The starting design is an antibody Fv modelled against a MoaD/ThiS family protein from a Candidatus Bathyarchaeota archaeon.

Target: MEIKVRYFTTLRELAQCVEEEFKLEDDICLEDLIEIIVSKYGDEARRYLYTDENQRIIDPSVRFLINGKDSKVIQGLKTKLKDGDTIAIIPPIGGG

Starting design: VH: QVQLVQSGAEVKKPGSSVKVSCKASGGSYILKEASWVRQAPGQGLEWMGGILIDAGLTNYAQKFQGRVTITADESSAYMELSSLRSEDTAVYYCATIDPRVFFNFFAYWGQGTLVTVSS VL: DIQMTQSPSTLSASVGDRVTITCRASQNIGRNLAWYQQKPGKAPNLLIYKATSLHTGVPSRFSGSGSGTEFTLTISSLQPDDLATYYCQQRLEDTTFGQGTKVEVK

Predicted structure:
Amino acid sequence: MEIKVRYFTTLRELAQCVEEEFKLEDDICLEDLIEIIVSKYGDEARRYLYTDENQRIIDPSVRFLINGKDSKVIQGLKTKLKDGDTIAIIPPIGGG
Amino acid sequence: QVQLVQSGAEVKKPGSSVKVSCKASGGSYILKEASWVRQAPGQGLEWMGGILIDAGLTNYAQKFQGRVTITADESSAYMELSSLRSEDTAVYYCATIDPRVFFNFFAYWGQGTLVTVSS
Amino acid sequence: DIQMTQSPSTLSASVGDRVTITCRASQNIGRNLAWYQQKPGKAPNLLIYKATSLHTGVPSRFSGSGSGTEFTLTISSLQPDDLATYYCQQRLEDTTFGQGTKVEVK
């Protein structure tokens, strides 16, 4: 499946792009996508997206929108991704 | 380093509006987000809202919803507060993150703008 | 919404004292907490980010600890320049500040 990821502020500066396409296996959840992004961009992305670098615990202050909808109102980090989904990674500006 | 320079002090009558500006400067810095924080005399800091400029996404604190409007361009942010009351007398700060570091806390603050609401 | 409660509201200490300020969150915020220093007539300055990390240029006598709901700012040896009001701030979803702790010199 193909997934678009949109970056803002710090992640946009780190990735040096506004958005990026990923070709992924079927049956990938949001949590898996986040680790793929972290693996691609290294320790700086890990420090930004994870609360604890060693335990891969996602920072709860970072919001993930799936096709404009907050992932927390779907299945959170366990939300399964579909072909053509757009994921926006939003810094903590207080909602969205 | 980033510097945030705000517009000057204002004296307003109850029922009017005020618009405070905040200009980012310091080399080639481009403002990515901005928040507005006010402080009434002798009181603490109160977050009013913010804008994620990259997305054009705004968020307002509940108590200011409907009275505050936050806008921005690449170098400046603006906060407009309508239906002013004497309780809105405060220093208004703009604040932003440092996009070169990997956390989302206010590393840079403007000098503050005193808004006085009196008859 | 997440409420931040600081204690004490005011504290008086001598130069050289160890000063401890606490901040309690109404729910688990992980490490999404910052500490700010504000001197009279000035804008706040960032001291500590992510609960424990010292911001660039901040003296090493400042330290932060805690996670979850309980957080502490410590000044190991109070200096005259540390006379200020200190605020904690959460940024989990909304942004809220503690009510502030005014540090005075005896």
């Amino acid at each position: 499946m193909e997934i678009k990821v949109r970056y803002f502020t710090t992640l946009r500066e780190l990735a040096q792009c506004v958005e990026e396409e990923f070709k992924l296996e079927d049956d990938i959840c949001l949590e898996d996508l986040i680790e793929i992004i972290v693996s691609k961009y290294g320790d700086e992305a890990r420090r930004y997206l994870y609360t604890d670098e060693n335990q891969r615990i996602i920072d709860p202050s970072v919001r993930f929108l799936i096709n404009g909808k907050d992932s927390k109102v779907i299945q959170g980090l366990k939300t399964k991704l579909k072909d053509g989904d757009t994921i926006a990674i939003i810094p903590p500006i207080g909602g969205g | 380093q980033v510097q945030l320079v705000q517009s000057g002090a204002e004296v307003k009558k109850p029922g009017s509006s005020v618009k405070v500006s905040c200009k980012a400067s310091g080399g080639s810095y481009i403002l990515k987000e901005a928040s507005w924080v006010r402080q009434a005399p002798g009181q603490g800091l109160e977050w009013m809202g913010g804008i994620l400029i990259d997305a054009g996404l705004t968020n307002y604190a509940q108590k200011f919803q409907g009275r505050v409007t936050i806008t921005a361009d690449e170098s400046s942010a603006y906060m407009e507060l309508s239906s002013l009351r004497s309780e809105d007398t405060a220093v208004y700060y703009c604040a932003t993150i440092d996009p070169r570091v990997f956390f989302n806390f206010f590393a840079y603050w403007g000098q503050g703008t005193l808004v006085t609401v009196s008859s | 919404d997440i409420q931040m409660t600081q204690s004490p509201s005011t504290l008086s200490a001598s130069v050289g004292d160890r000063v401890t300020i606490t901040c309690r969150a109404s729910q688990n915020i992980g490490r999404n907490l910052a500490w700010y220093q504000q001197k009279p007539g000035k804008a706040p300055n960032l001291l500590i980010y992510k609960a424990t990390s010292l911001h660039t240029g901040v003296p090493s006598r400042f330290s932060g600890s805690g996670s979850g709901t309980e957080f502490t700012l410590t000044i190991s040896s109070l200096q005259p320049d540390d006379l200020a009001t200190y605020y904690c701030q959460q940024r989990l979803e909304d942004t809220t500040f503690g009510q502030g702790t005014k540090v005075e010199v005896k």

Heavy and light chain residues carry the prefixes H: and L:, target residues carry none, and numbering is sequential along each chain. Every structure and outcome here reflects a computational prediction, not a laboratory measurement.

CDR-H2 lies across F8 and the target's C-terminal stretch, I90 to G94, and forms a salt bridge with R12. CDR-H3 rests on T10, E44 and P92, while the light chain meets the D59 to S61 loop. This design is the first template, replaced whenever a variant improves on it.

## Round 1

Consider F to L at position H:102 (CDR-H3), N to F at L:32 (CDR-L1) and L to I at L:92 (CDR-L3). H:F102 packs against T10 and E44, L:N32 hydrogen-bonds to D59 and S61, and L:L92 rests on P60 and S61. Relative to the template, predicted affinity is lowered. No reliable pose emerges, possibly because phenylalanine cannot supply asparagine's hydrogen bonds.

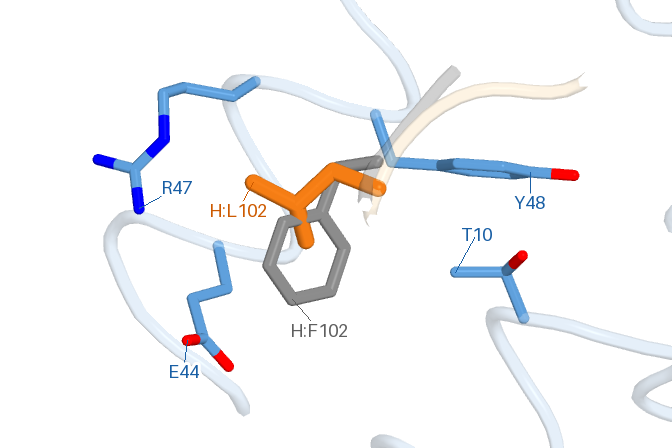
F to L at H:102 near T10, E44, R47 and Y48, with the old side chain gray, the new orange and target residues blue. In every panel, a dashed line is a polar contact in that particular model; the text counts only contacts that most of the models share.

## Round 2

G to K at H:50 (CDR-H2) and P to V at H:99 (CDR-H3) replace residues that graze I93, and T10 and E13, respectively. This binder shows a predicted loss of affinity. Its placement is uncertain; lysine may crowd the space glycine leaves, or the loop may need proline's rigidity.

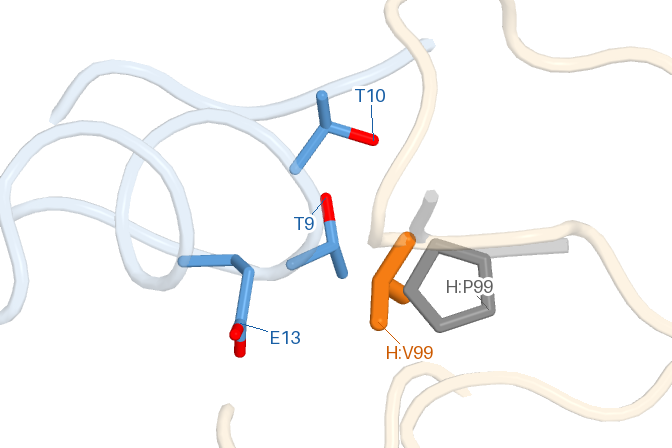
P to V at H:99 near T9, T10 and E13.

## Round 3

N to T at H:59 (CDR-H2) accompanies R to T at L:91 (CDR-L3). The asparagine hydrogen-bonds to the backbone of I93 and G94, the arginine to that of P92. Once both changes are made, the modelled interaction is undermined. The pose is unresolved, and threonine may be too short to reach that backbone.

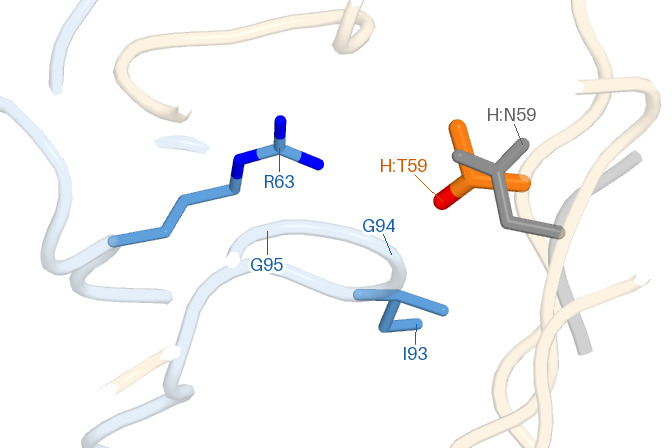
N to T at H:59 near R63, I93, G94 and G95.

## Round 4

D to N at H:54 (CDR-H2) is paired with R to K at L:91. The aspartate forms the R12 salt bridge and bonds to the T9 backbone; the arginine bonds to P92. Affinity is predicted to sink below the template's. No dependable structure results, but neutral asparagine cannot keep a salt bridge, a plausible cost.

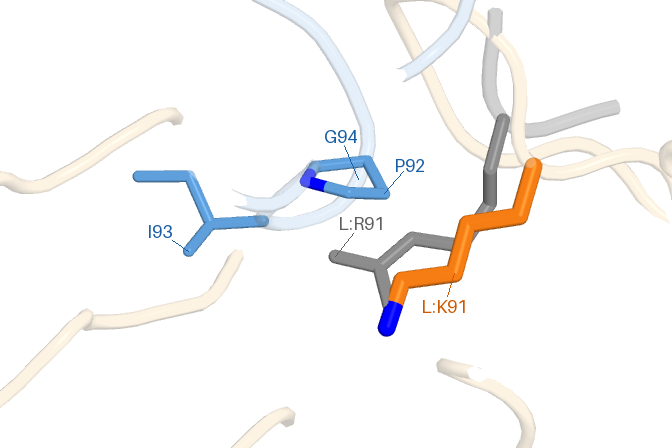
R to K at L:91 near P92, I93 and G94.

## Round 5

L to D at H:57 (CDR-H2) and F to M at H:102 alter a leucine brushing I90 and the ring against T10 and E44. Following these changes, predicted binding is reduced. The complex cannot be placed with confidence; a charge beside hydrophobic I90 may be unfavorable.

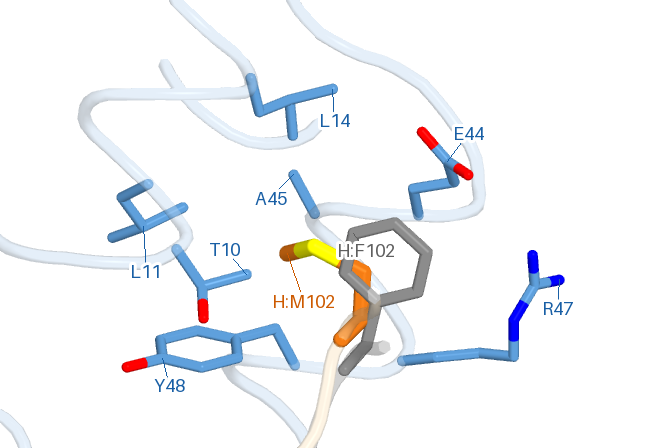
F to M at H:102 near T10, L14, E44 and Y48.

## Round 6

Consider L to F at H:57, at the edge of I90, and N to F at H:104 (CDR-H3), which packs against P92. Predicted affinity is lowered. The binding mode is unclear, though either ring might be too bulky.

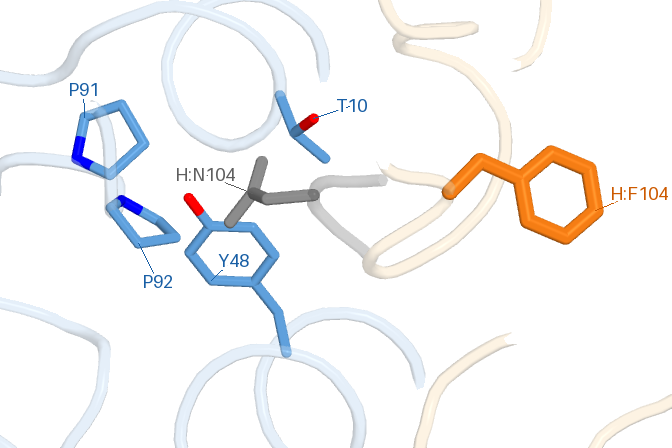
N to F at H:104, laid onto the template's pose, near T10, Y48 and P92.

## Round 7

N to D at H:104 and L to T at L:92 alter residues resting on P92, and on P60 and S61, respectively. Compared with the template, this binder shows a predicted gain in affinity, and both changes carry forward.

H:D104 keeps P92, packs against Y48 and hydrogen-bonds to T10 and Y48, while L:T92 retains P60. Elsewhere, H:L57 settles on I90 and H:I97 on T9, and H:D54 loses its backbone bond. A carboxylate accepts hydrogen bonds well from hydroxyl groups, which may explain the gain, although neither change is tested alone.

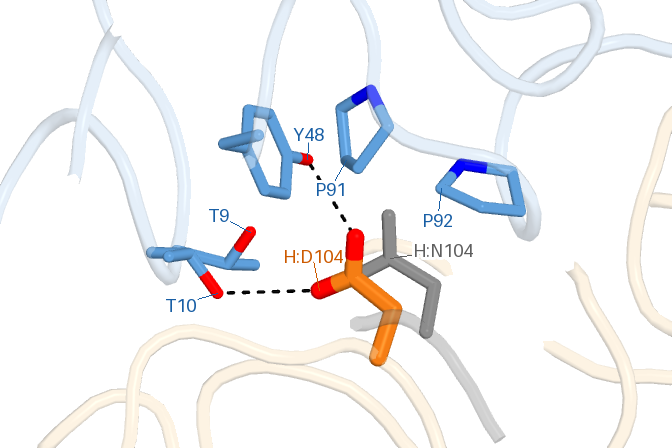
N to D at H:104 near T9, T10, Y48 and P92.

## Round 8

D to N at H:54 now accompanies N to G at L:32. The aspartate touches F8 and pairs with R12, and the asparagine bonds to D59. With both made, the modelled interaction is severely undermined. No credible pose remains, perhaps because both chains give up a polar anchor at once.

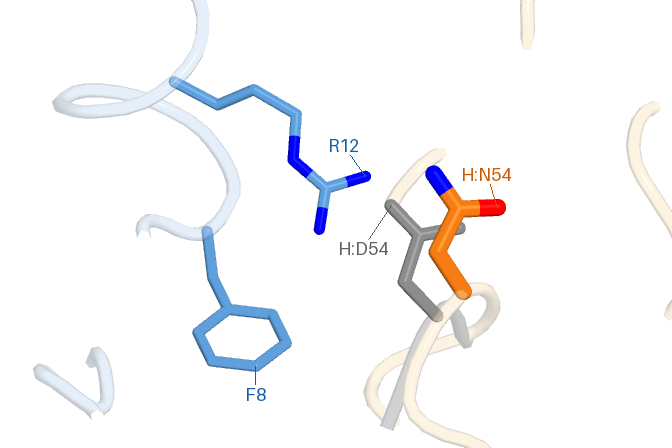
D to N at H:54 near F8 and R12.

## Round 9

The changes are S to Y at H:35 (CDR-H1), D to Y at H:104 and I to L at L:29 (CDR-L1). H:S35 skims I93, H:D104 bonds to T10 and Y48, and L:I29 skims P60. Affinity is expected to fall below the template's. The pose is indeterminate; as in round 6, an aromatic ring may fit poorly at H:104.

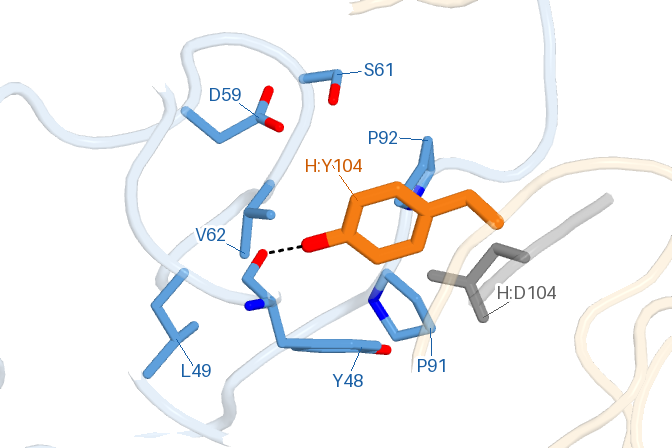
D to Y at H:104 near Y48, D59, P91 and P92.

## Round 10

R to K at H:100 (CDR-H3) and D to T at H:104 replace an arginine packed against E13 and the aspartate bonded to T10 and Y48. Predicted binding is reduced.

Lysine only grazes E13, and threonine holds no stable contact. H:I97 leaves T9 and the salt bridge from L:E93 to R63 disappears. New contacts from H:W47 to G94 and L:R91 to the P92 backbone apparently do not compensate.

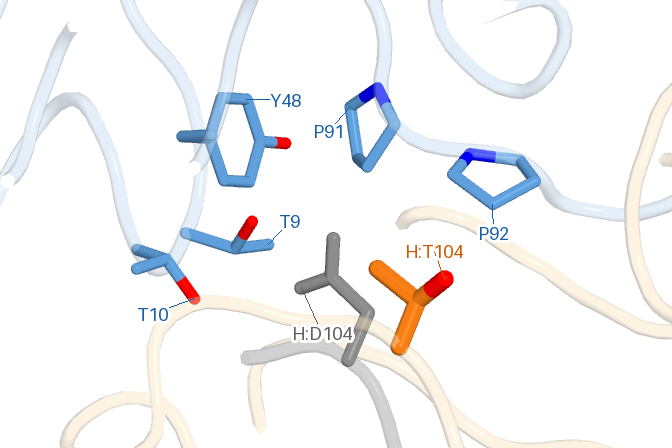
D to T at H:104 near T9, T10, Y48 and P92.

## Round 11

Consider F to Y at H:102, R to Q at L:91 and T to V at L:92. The old residues pack against T10, L14 and E44, against P92, and against P60, respectively. Predicted affinity is raised greatly, and this variant becomes the template.

H:Y102 has no persistent contact, but neighboring H:F103 now packs against R47 and Y48, and L:K50 bonds to the R47 backbone. L:Q91 keeps P92, and L:V92 covers P60 and S61. H:D104 loses its T10 bond and L:E93 leaves R63. The gain may come from resettling against R47 and Y48, but cannot be assigned to one change.

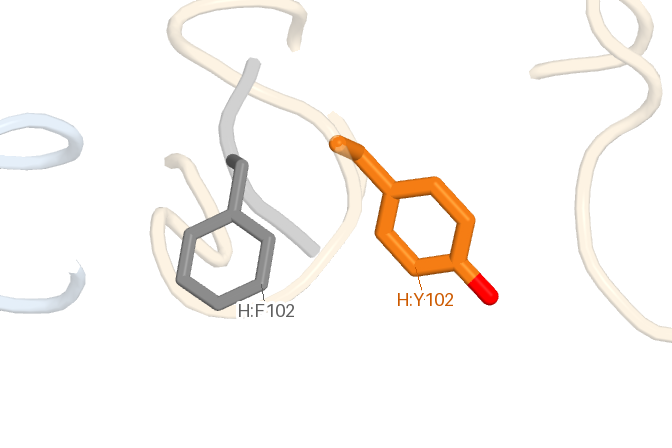
F to Y at H:102, with the old binder laid onto the new pose and no target residue close enough to draw.

## Round 12

G to N at L:30 and R to N at L:31 alter CDR-L1, where the glycine brushes T51 and the arginine sits near the like charge of R47. This binder shows a large predicted loss of affinity and no trustworthy pose. The contacts do not explain this, since removing a repulsion should help; the loop may need glycine's flexibility.

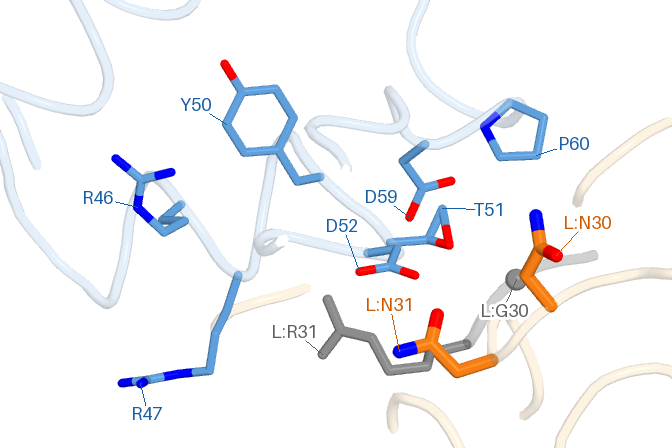
G to N at L:30 and R to N at L:31 near R47, T51 and D59.

## Round 13

E to W at H:33 (CDR-H1) replaces a residue packed against I93, and E to F at L:93 (CDR-L3) one without lasting contact. Once these are made, the modelled interaction is strongly undermined.

Tryptophan still meets I93, and phenylalanine finds no steady partner. H:Y102 gains E44 and H:D104 regains T10, but L:K50 loses the R47 backbone. The added bulk may shift the binder, though the contacts hardly account for so large a drop.

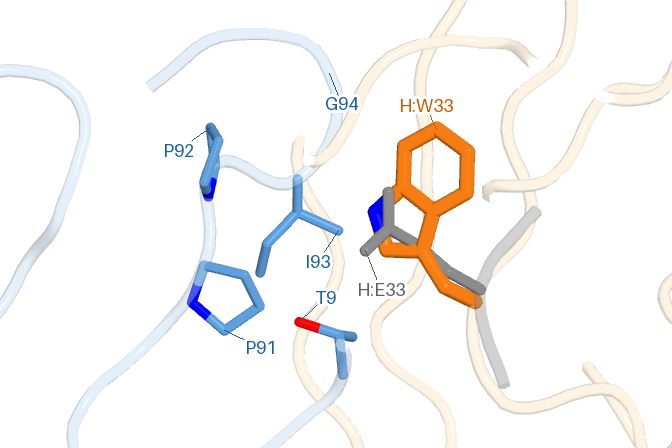
E to W at H:33 near T9, P92 and I93.

## Round 14

E to D at H:33 and V to L at L:92 alter the residues against I93, and against P60 and S61. Affinity is predicted to sink below the template's. Both keep their partners, yet the L:K50 bond to R47 is again lost. Subtle differences in side-chain length may disturb the fit.

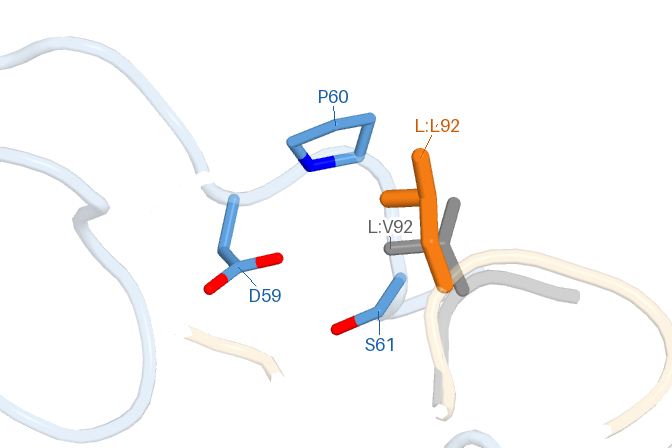
V to L at L:92 near D59, P60 and S61.

## Round 15

K to P at H:32 (CDR-H1) replaces a lysine close to positively charged R12, and D to G at L:94 (CDR-L3) an aspartate with no regular partner. Following these changes, predicted binding is enhanced, and both enter the template.

Proline lightly touches T9, glycine makes no steady contact, and H:D54 slips off F8. Relief of charge repulsion is a plausible reason, although altered loop shape could contribute.

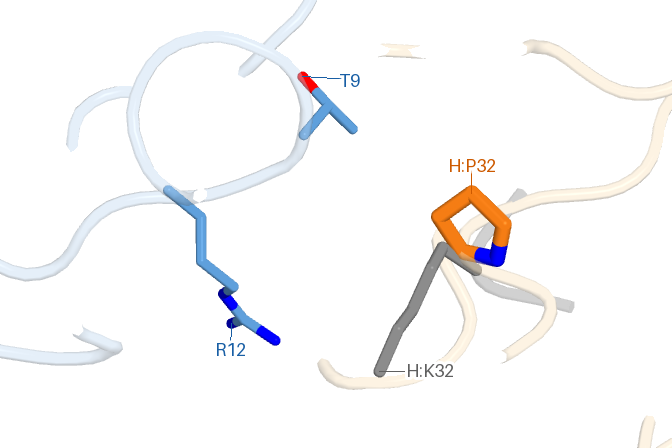
K to P at H:32 near T9 and R12.

## Round 16

Consider S to P at H:35, which grazes I93, and D to N at H:104, now bonded to T9 and Y48 and packed against Y48 and P92. Predicted affinity is lowered, so the template stands.

Proline makes no lasting contact, and asparagine retains only P92. The H:P99 backbone gains a bond to T10, but H:N59 loses G95, and L:K50 and L:S53 lose R47. This again suggests a role for the carboxylate, though proline may also distort the backbone.

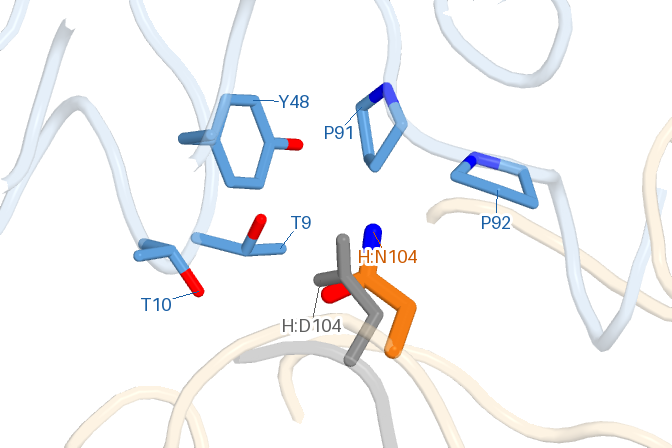
D to N at H:104 near T9, Y48 and P92.

## What the predictions favor

The best design combines rounds 7, 11 and 15. It has a confidently modelled interface and is predicted to bind far better than the start.

Final design: VH: QVQLVQSGAEVKKPGSSVKVSCKASGGSYILPEASWVRQAPGQGLEWMGGILIDAGLTNYAQKFQGRVTITADESSAYMELSSLRSEDTAVYYCATIDPRVYFDFFAYWGQGTLVTVSS VL: DIQMTQSPSTLSASVGDRVTITCRASQNIGRNLAWYQQKPGKAPNLLIYKATSLHTGVPSRFSGSGSGTEFTLTISSLQPDDLATYYCQQQVEGTTFGQGTKVEVK

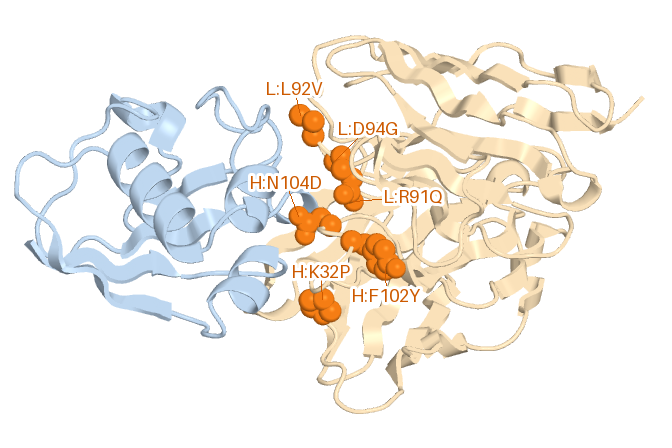
The final complex, with the target pale blue, the binder pale orange and side chains differing from the start as orange spheres.

Because changes always come in groups, single-position preferences are inferences. The predictions favor polar anchors: aspartate at H:104 for T9 and Y48, aspartate at H:54 for R12, and asparagines at H:59 for the G95 backbone and L:32 for D59 and S61. L:K50 pairs with D59 and, like L:S53, bonds to R47.

Hydrophobic packing completes the site, with H:L52, H:A55 and H:L57 over F8 and the C-terminal stretch, H:F103 against T10, R47 and Y48, and a compact valine at L:92 on P60. H:E33 against I93 and H:R100 against E13 are best retained, and tyrosine at H:102 and glutamine at L:91 accompany the largest gain.

The predictions disfavor neutralizing either anchoring aspartate, placing a positive charge near R12, adding aromatic bulk at H:33 or H:104, and replacing L:G30 and L:R31 together.